# Mutations in a minibinder against ribosomal protein uL29

Our target is large ribosomal subunit protein uL29, from Nitrospirota.

Here is the target sequence: MDVKELQQLGVSELVDKEKQLVQELFSLRFQFGSGRLENPMQIRKTKRDIARVKTILEQVKARTEGSKK

And here is the starting minibinder: SLRREINETISPLLKNIDKLQNFYKNAGEASEEDKEEARETIEESIEQAESLRALIKALLAEGPSPRAAMQLEWTDEYLEFLRKQQ

Folding the sequences together gives this model.
């Protein structure tokens, strides 16, 4: 997932992206548990993408709050 | 069997996860009808996950299974996430 693209998103868009990725993580987990998942590396990738989105979301929130009067 | 019932419950749950993924992907353009459908899908997903949880607990009551214990943990985490979306 491209950090530069995420940095261009607003708070609402980042929240929705996080929810999309969390849904993907649970889908992959359920597939893995039932023997349907071909590439377990997708779970690690999705976890990494979630962490990245959360970090950027906090950065965008801090920038908005720090500059607001 | 409990394992067959678990697998039969996972399939429709995965379909509803797919619906919710698409909703969040397009949430900025979601109509009120789209939002209502997502709420209904969340409610259905909660019922499905609760049924799945009960089945996994029944399986664990028959004997230890590290894989089933892991699935129970994931199911509980998903329920927590879904309930926050309501």
């Amino acid at each position: 997932m491209d950090v530069k693209e995420l940095q261009q998103l607003g708070v609402s868009e980042l929240v929705d992206k996080e929810k999309q990725l969390v849904q993907e993580l649970f889908s992959l987990r359920f597939q893995f548990g039932s023997g349907r998942l071909e590439n377990p590396m997708q779970i690690r990738k999705t976890k990494r993408d979630i962490a990245r989105v959360k970090t950027i979301l906090e950065q965008v929130k801090a920038r908005t709050e720090g500059s607001k009067k | 069997s409990l394992r067959r019932e678990i697998n039969e419950t996972i399939s429709p749950l995965l379909k509803n996860i797919d619906k919710l993924q698409n909703f969040y992907k397009n949430a900025g353009e979601a109509s009120e009808e789209d939002k209502e459908e997502a709420r209904e899908t969340i409610e259905e997903s909660i019922e499905q996950a609760e049924s799945l949880r009960a089945l996994i607990k029944a399986l664990l009551a028959e004997g230890p299974s590290p894989r089933a214990a892991m699935q129970l943990e994931w199911t509980d985490e998903y329920l927590e996430f879904l309930r926050k979306q309501q």

Every structure and outcome we discuss comes from computational prediction of the binding interface, and none from measurement.

## Trial 1: Y78S

We begin with Y78S, which is predicted to fall far short of the template, our name for the best design so far and at present the starting sequence. Tyr78, on the binder's third helix, hydrogen-bonds to target Gln23 and rests against Gln23, Phe26 and Phe30. With serine, the binder cannot be placed reliably, so we can only infer that the ring is missed.

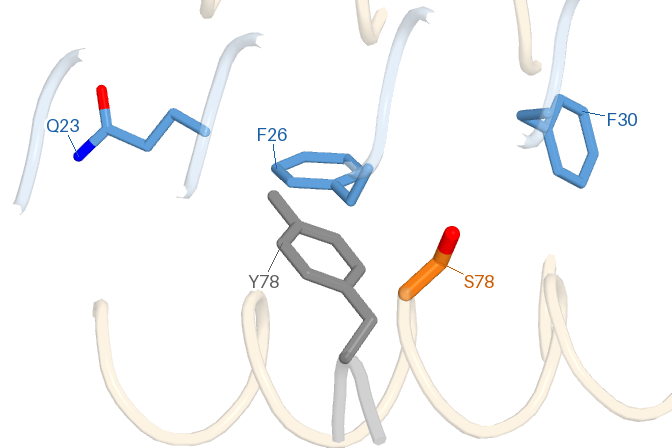
Y78S beside target Gln23, Phe26 and Phe30, with the old side chain in gray, the new one in orange and target residues in blue. In every panel, a dashed line is a polar contact in that particular model; the text counts only contacts that most of the models share.

## Trial 2: Q71H

The predicted consequence of Q71H is stronger binding. On the binder's third helix, Gln71 lies against target Gly33. Histidine keeps that contact and also reaches target Phe30, while binder Phe81 loses touch with target Phe26. The added ring contact may explain the gain, and we carry His71 forward.

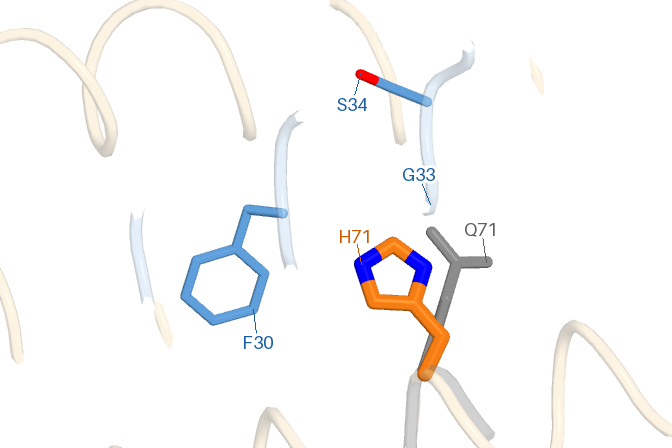
Q71H with target Phe30, Gly33 and Ser34.

## Trial 3: Y78H

With Y78H, binding is expected to drop far below the template's. Histidine still meets target Phe26 and Phe30, but gives up both the packing and the hydrogen bond with Gln23. Elsewhere, the binder gains contacts with target Phe26, while its Asn7 loses a backbone hydrogen bond to target Arg36 and its His71 leaves Phe30. A smaller, more polar ring probably suits this aromatic patch poorly.

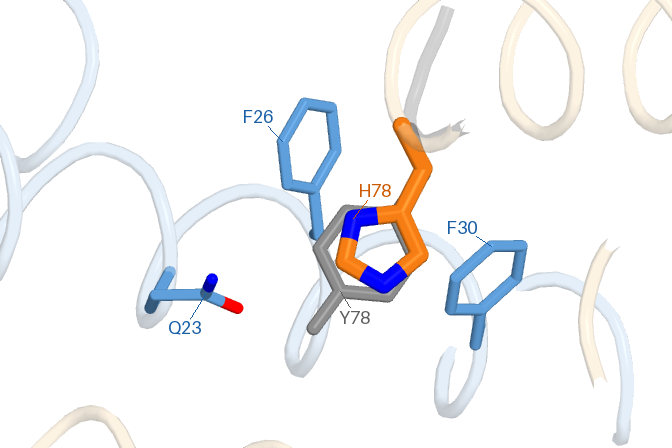
Y78H with target Gln23, Phe26 and Phe30.

## Trial 4: K25E

Following K25E, the binder is predicted to hold the target less tightly. This position on its first helix touches target Gln20 with either side chain, although the charge reverses. Farther away, binder Leu52 and His71 both come off target Phe30. The local contacts don't explain the decline, and we keep lysine.

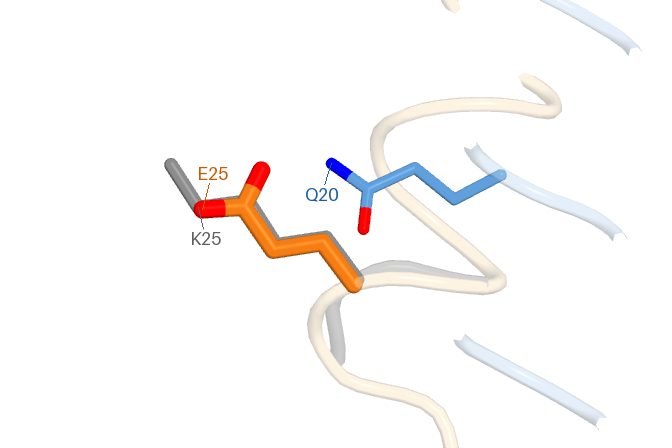
K25E beside target Gln20.

## Trial 5: L14T and E77L

Together, L14T and E77L are predicted to underperform the template by a wide margin. Leu14, on the binder's first helix, lies against target Ser27 and Gln31, whereas threonine only grazes Phe30. On the third helix, leucine keeps Glu77's contact with target Phe26 but cannot make its salt bridge to Arg29. The binder's hydrogen bonds to target Arg36 also disappear. Either mutation, or both, could be responsible.

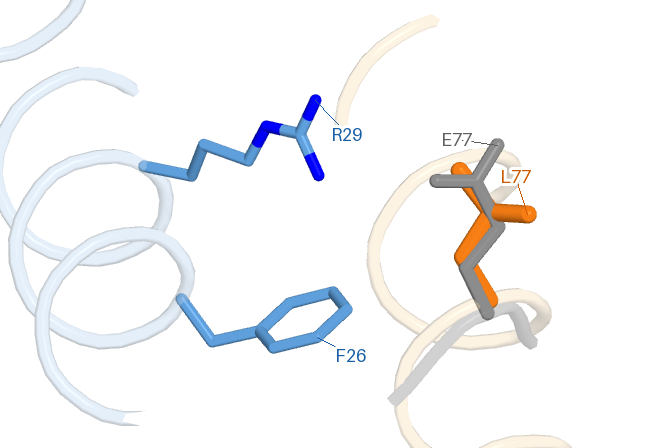
E77L with target Phe26 and Arg29.

## Trial 6: L14Q and K25Y

The computed result of L14Q with K25Y is much weaker binding. Binder Gln14 trades leucine's packing for a hydrogen bond to target Ser27, while Tyr25 touches target Gln20 as lysine does. Again, binder Asn7 and Ser11 lose their hydrogen bonds to target Arg36. This pair and the previous one both remove Leu14, which makes its loss a suspect, but neither isolates it.

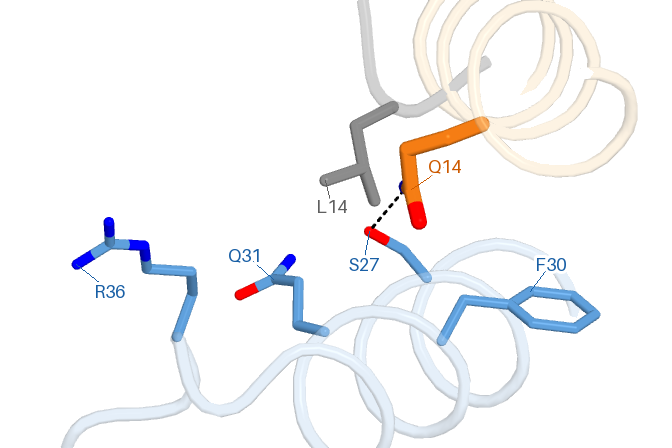
L14Q with target Ser27, Phe30, Gln31 and Arg36.

## Trial 7: Q21A

Once Q21A is in place, binding is expected to increase over the template's. Gln21, on the binder's first helix, sits against target Gln23 and Glu24, and alanine merely brushes these and Gln20. So the contacts offer no clear explanation. Alanine favors helices and has no flexible side chain to immobilize on binding, either of which might help. Ala21 joins His71 in the template.

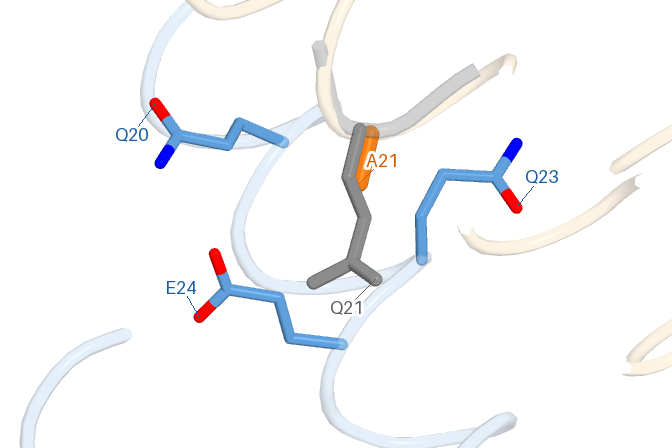
Q21A with target Gln20, Gln23 and Glu24.

## Trial 8: W74V

After W74V, the binder is predicted to bind about as tightly as the template. Trp74, on its third helix, leans on target Arg29 and Phe32. Valine keeps Arg29 and exchanges Phe32 for Phe26 and Phe30, and binder Phe81 regains target Phe26. One set of nonpolar contacts seems to compensate for another. A tie leaves the template unchanged, so Trp74 stays.

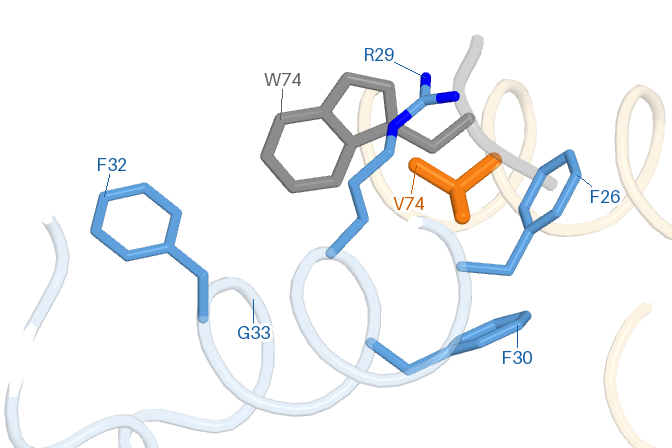
W74V with target Phe26, Arg29, Phe30, Phe32 and Gly33.

## Trial 9: R67T and F81N

As a pair, R67T and F81N roughly match the template in predicted binding. Both are on the binder's third helix. Arg67 only skims target Phe32 and Gly33, and threonine makes no lasting contact. Binder Phe81 meets target Lys19, Val22 and Gln23, while asparagine meets Phe26 instead. The design apparently tolerates losing this ring, though the mutations could offset each other. Neither is kept.

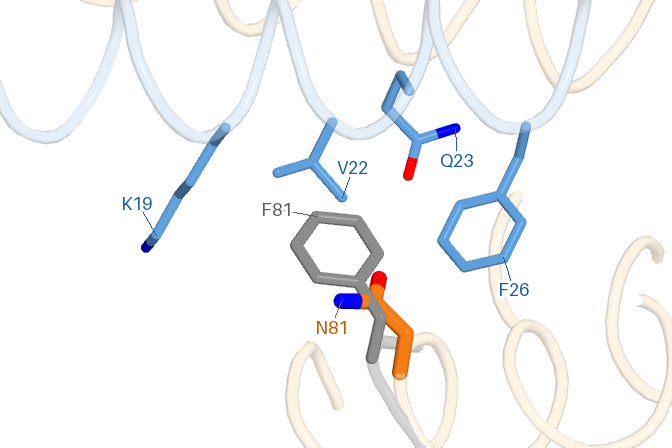
F81N with target Lys19, Val22, Gln23 and Phe26.

## Trial 10: S11I

The modelled effect of S11I is to leave binding about where it is. Ser11, on the binder's first helix, hydrogen-bonds to target Arg36, which isoleucine hardly reaches. Binder Asn7 loses its backbone bond to that arginine too. Notice what this suggests about trials 5 and 6: losing these same bonds probably does not account for those large declines by itself.

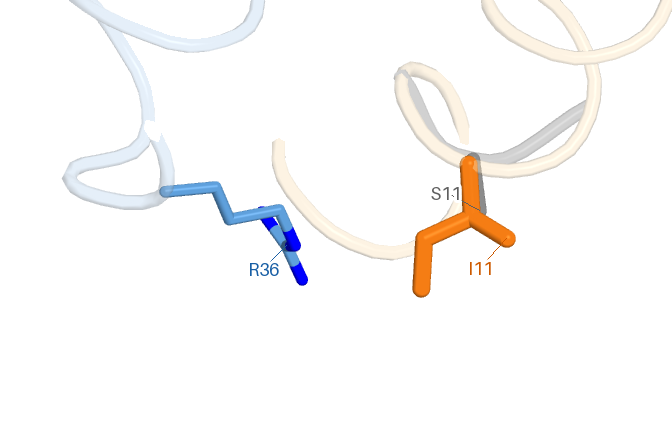
S11I beside target Arg36.

## Trial 11: Y78W

With Y78W, we expect binding to decrease sharply relative to the template. Tryptophan still touches target Gln23, Phe26 and Phe30, but makes no hydrogen bond to Gln23. That missing bond is one possible cause. Another is that the larger double ring fits poorly, since touching the same neighbors does not guarantee matching their shape.

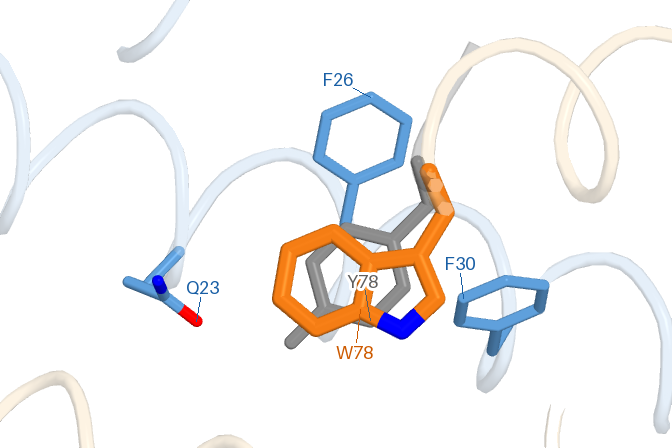
Y78W with target Gln23, Phe26 and Phe30.

## Trial 12: H71Q and F81Y

Following H71Q and F81Y, the binder is predicted to grip the target more tightly. Its restored Gln71 gives up target Phe30, but touches Gly33 and hydrogen-bonds to that residue's backbone. Binder Arg67 also bonds to this backbone, and binder Met70 settles against target Phe32. At position 81, tyrosine keeps target Val22 but loses Lys19 and Gln23.

The new hydrogen bonds may contribute, but we cannot credit either mutation alone. Both go forward, so the template now sheds the histidine it gained in trial 2.

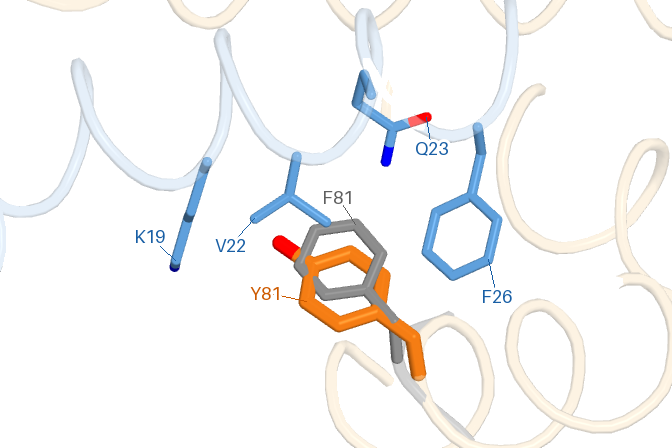
F81Y with target Lys19, Val22, Gln23 and Phe26.

## Trial 13: T75V

Set against this new template, T75V is predicted to perform about equally. Thr75, on the binder's third helix, has only a glancing contact with target Phe30. Valine, with a methyl in place of the hydroxyl, packs against that ring, but Leu52 on the binder's second helix loses it. The gain and loss may cancel, and threonine stays.

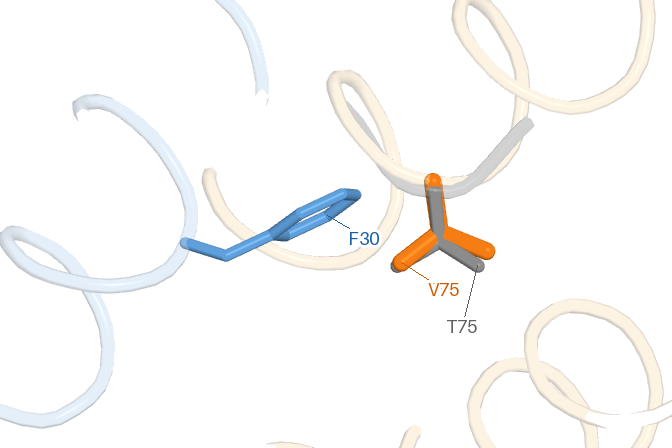
T75V beside target Phe30.

## Trial 14: Y78F

The predicted consequence of Y78F is essentially preserved binding. Phenylalanine keeps target Phe26 and Phe30 while losing the packing and hydrogen bond with Gln23, and binder Tyr81 picks up target Phe26.

Now compare the variants at position 78. The hydrogen bond looks dispensable, at least in this template. Size and character offer a likelier explanation: serine has no ring, histidine's is smaller and polar, and tryptophan's may be too bulky. We retain Tyr78.

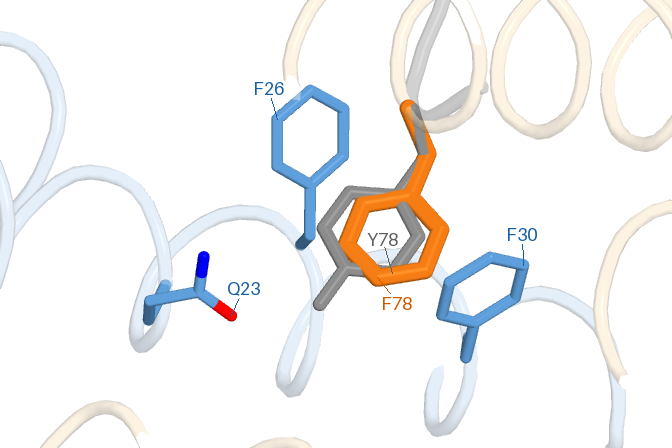
Y78F with target Gln23, Phe26 and Phe30.

## Trial 15: Y81P

Once Y81P is introduced, binding is expected to fall far below the template's. Binder Tyr81 rests on target Val22, whereas proline finds no stable partner. Contacts along the binder's first helix also rearrange, with Leu13 moving from target Phe30 to Phe26. Since asparagine is tolerated here in trial 9's pair, the likely problem is the backbone: proline lacks an amide hydrogen and may distort the third helix.

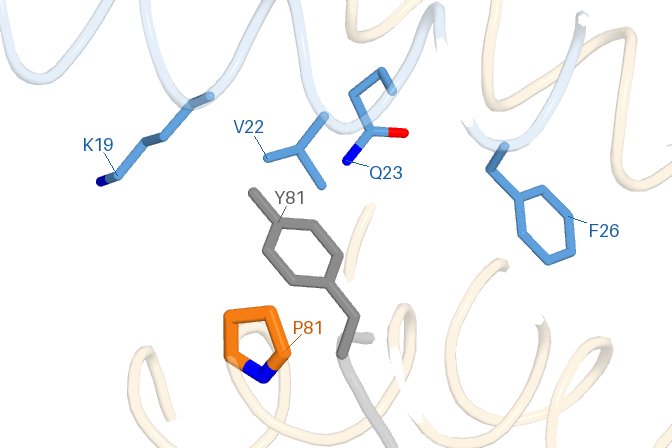
Y81P with target Lys19, Val22, Gln23 and Phe26.

## Trial 16: Q85E

After Q85E, the binder is modelled as binding about as tightly as the template. Gln85, at the end of its third helix, now only brushes target Lys19. Glutamate lies against that lysine and forms a salt bridge. The attraction may just repay the cost of drawing charged groups away from water. We keep glutamine.

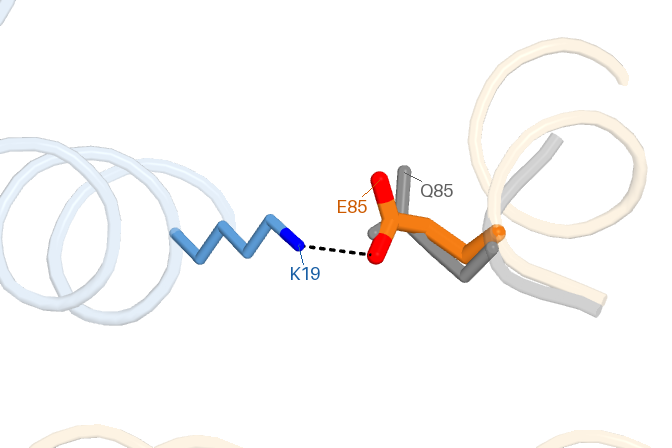
Q85E beside target Lys19.

## Trial 17: L14N and L52F

The combination of L14N and L52F is predicted to underperform the template. Binder Leu14 now contacts target Ser27, Gln31 and Arg36, while asparagine only skims Ser27, Phe30 and Gln31. Binder position 52 meets target Phe30 with either side chain. New contacts, including a hydrogen bond from binder Asp18 to target Ser27, apparently fail to compensate. Losing Leu14 is again a plausible cause, and again it isn't isolated.

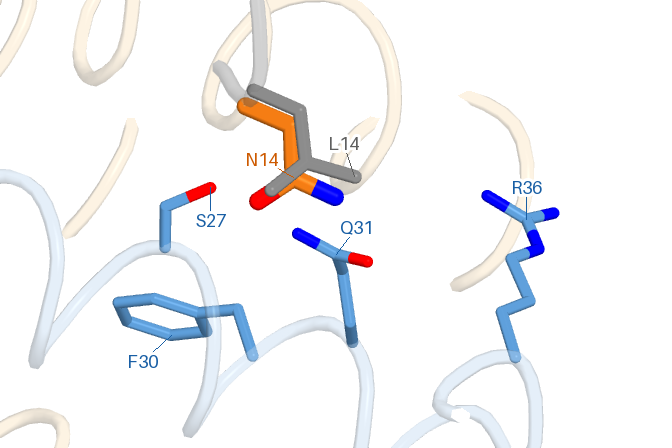
L14N with target Ser27, Phe30, Gln31 and Arg36.

## Trial 18: E77Q

The computed effect of E77Q is little change in binding. Like the binder's glutamate, glutamine rests against target Phe26, and it replaces the salt bridge to Arg29 with a hydrogen bond. A neutral polar partner of similar shape therefore seems sufficient. Glu77 remains in the template.

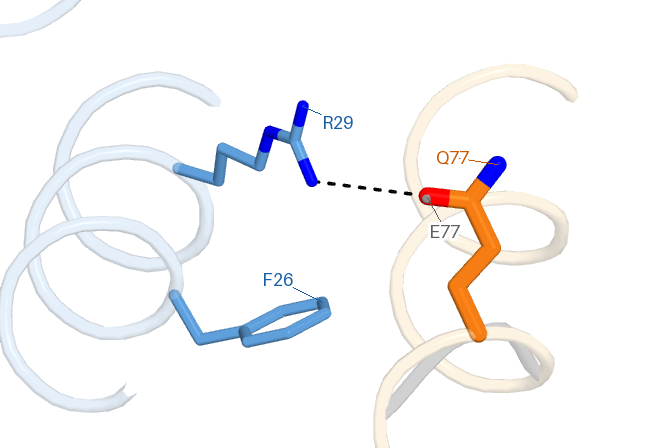
E77Q with target Phe26 and Arg29.

## Trial 19: S11E

With S11E, binding is expected to stay about level with the template's. The hydrogen bond from binder Ser11 to target Arg36 gives way to packing and a salt bridge. Serine, isoleucine and glutamate all fare similarly, perhaps because water competes well for this arginine. Serine stays.

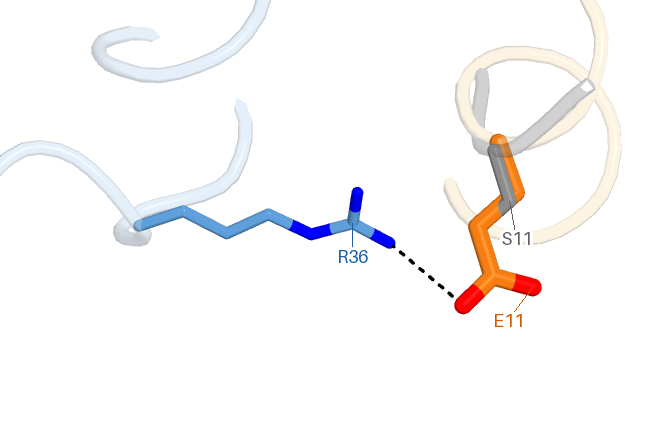
S11E beside target Arg36.

## The resulting design: Q21A and F81Y

Our best design overall is the template from trial 12. It carries Q21A and F81Y, with position 71 back at glutamine. Its predicted binding is far better than the starting design's, and its interface is modelled with confidence.

Here is its sequence: SLRREINETISPLLKNIDKLANFYKNAGEASEEDKEEARETIEESIEQAESLRALIKALLAEGPSPRAAMQLEWTDEYLEYLRKQQ

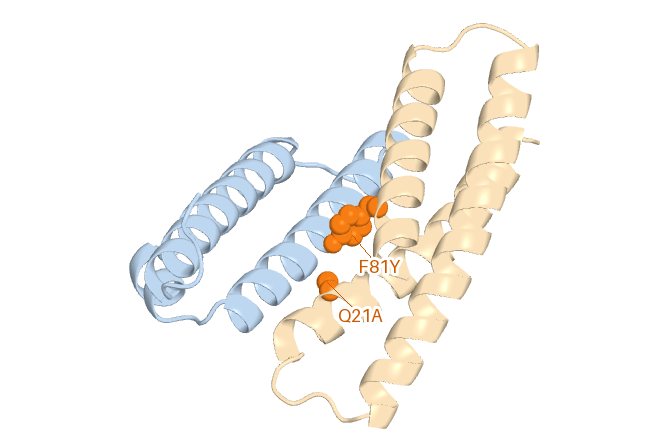
The whole final complex, with the target in pale blue, the binder in pale orange and the changed side chains, Ala21 and Tyr81, as orange spheres.

## What this target wants from a binder

The predictions favor nonpolar packing along the target helix that bears Gln23, Phe26, Ser27 and Phe30. Binder position 78 is the clearest case, preferring tyrosine or phenylalanine. Binder Leu13, Ile17 and Leu52 help cover target Phe30, and binder Leu20 and Tyr24 meet Gln23, though none is tested alone. Leucine also looks preferable at 14, on evidence from paired mutations only.

Around that center, the predictions favor alanine over glutamine at binder position 21, and Gln71 together with Tyr81, a combination in which binder Arg67 and Gln71 hydrogen-bond to the backbone of target Gly33. Binder positions 74 and 75 accept valine, and 77 accepts glutamate or glutamine facing target Arg29. Added salt bridges from positions 11 and 85 bring no clear predicted gain.

Finally, the predictions argue against serine, histidine or tryptophan at binder position 78, glutamate at 25, proline within the helix at 81 and, more tentatively, polar replacements for Leu14.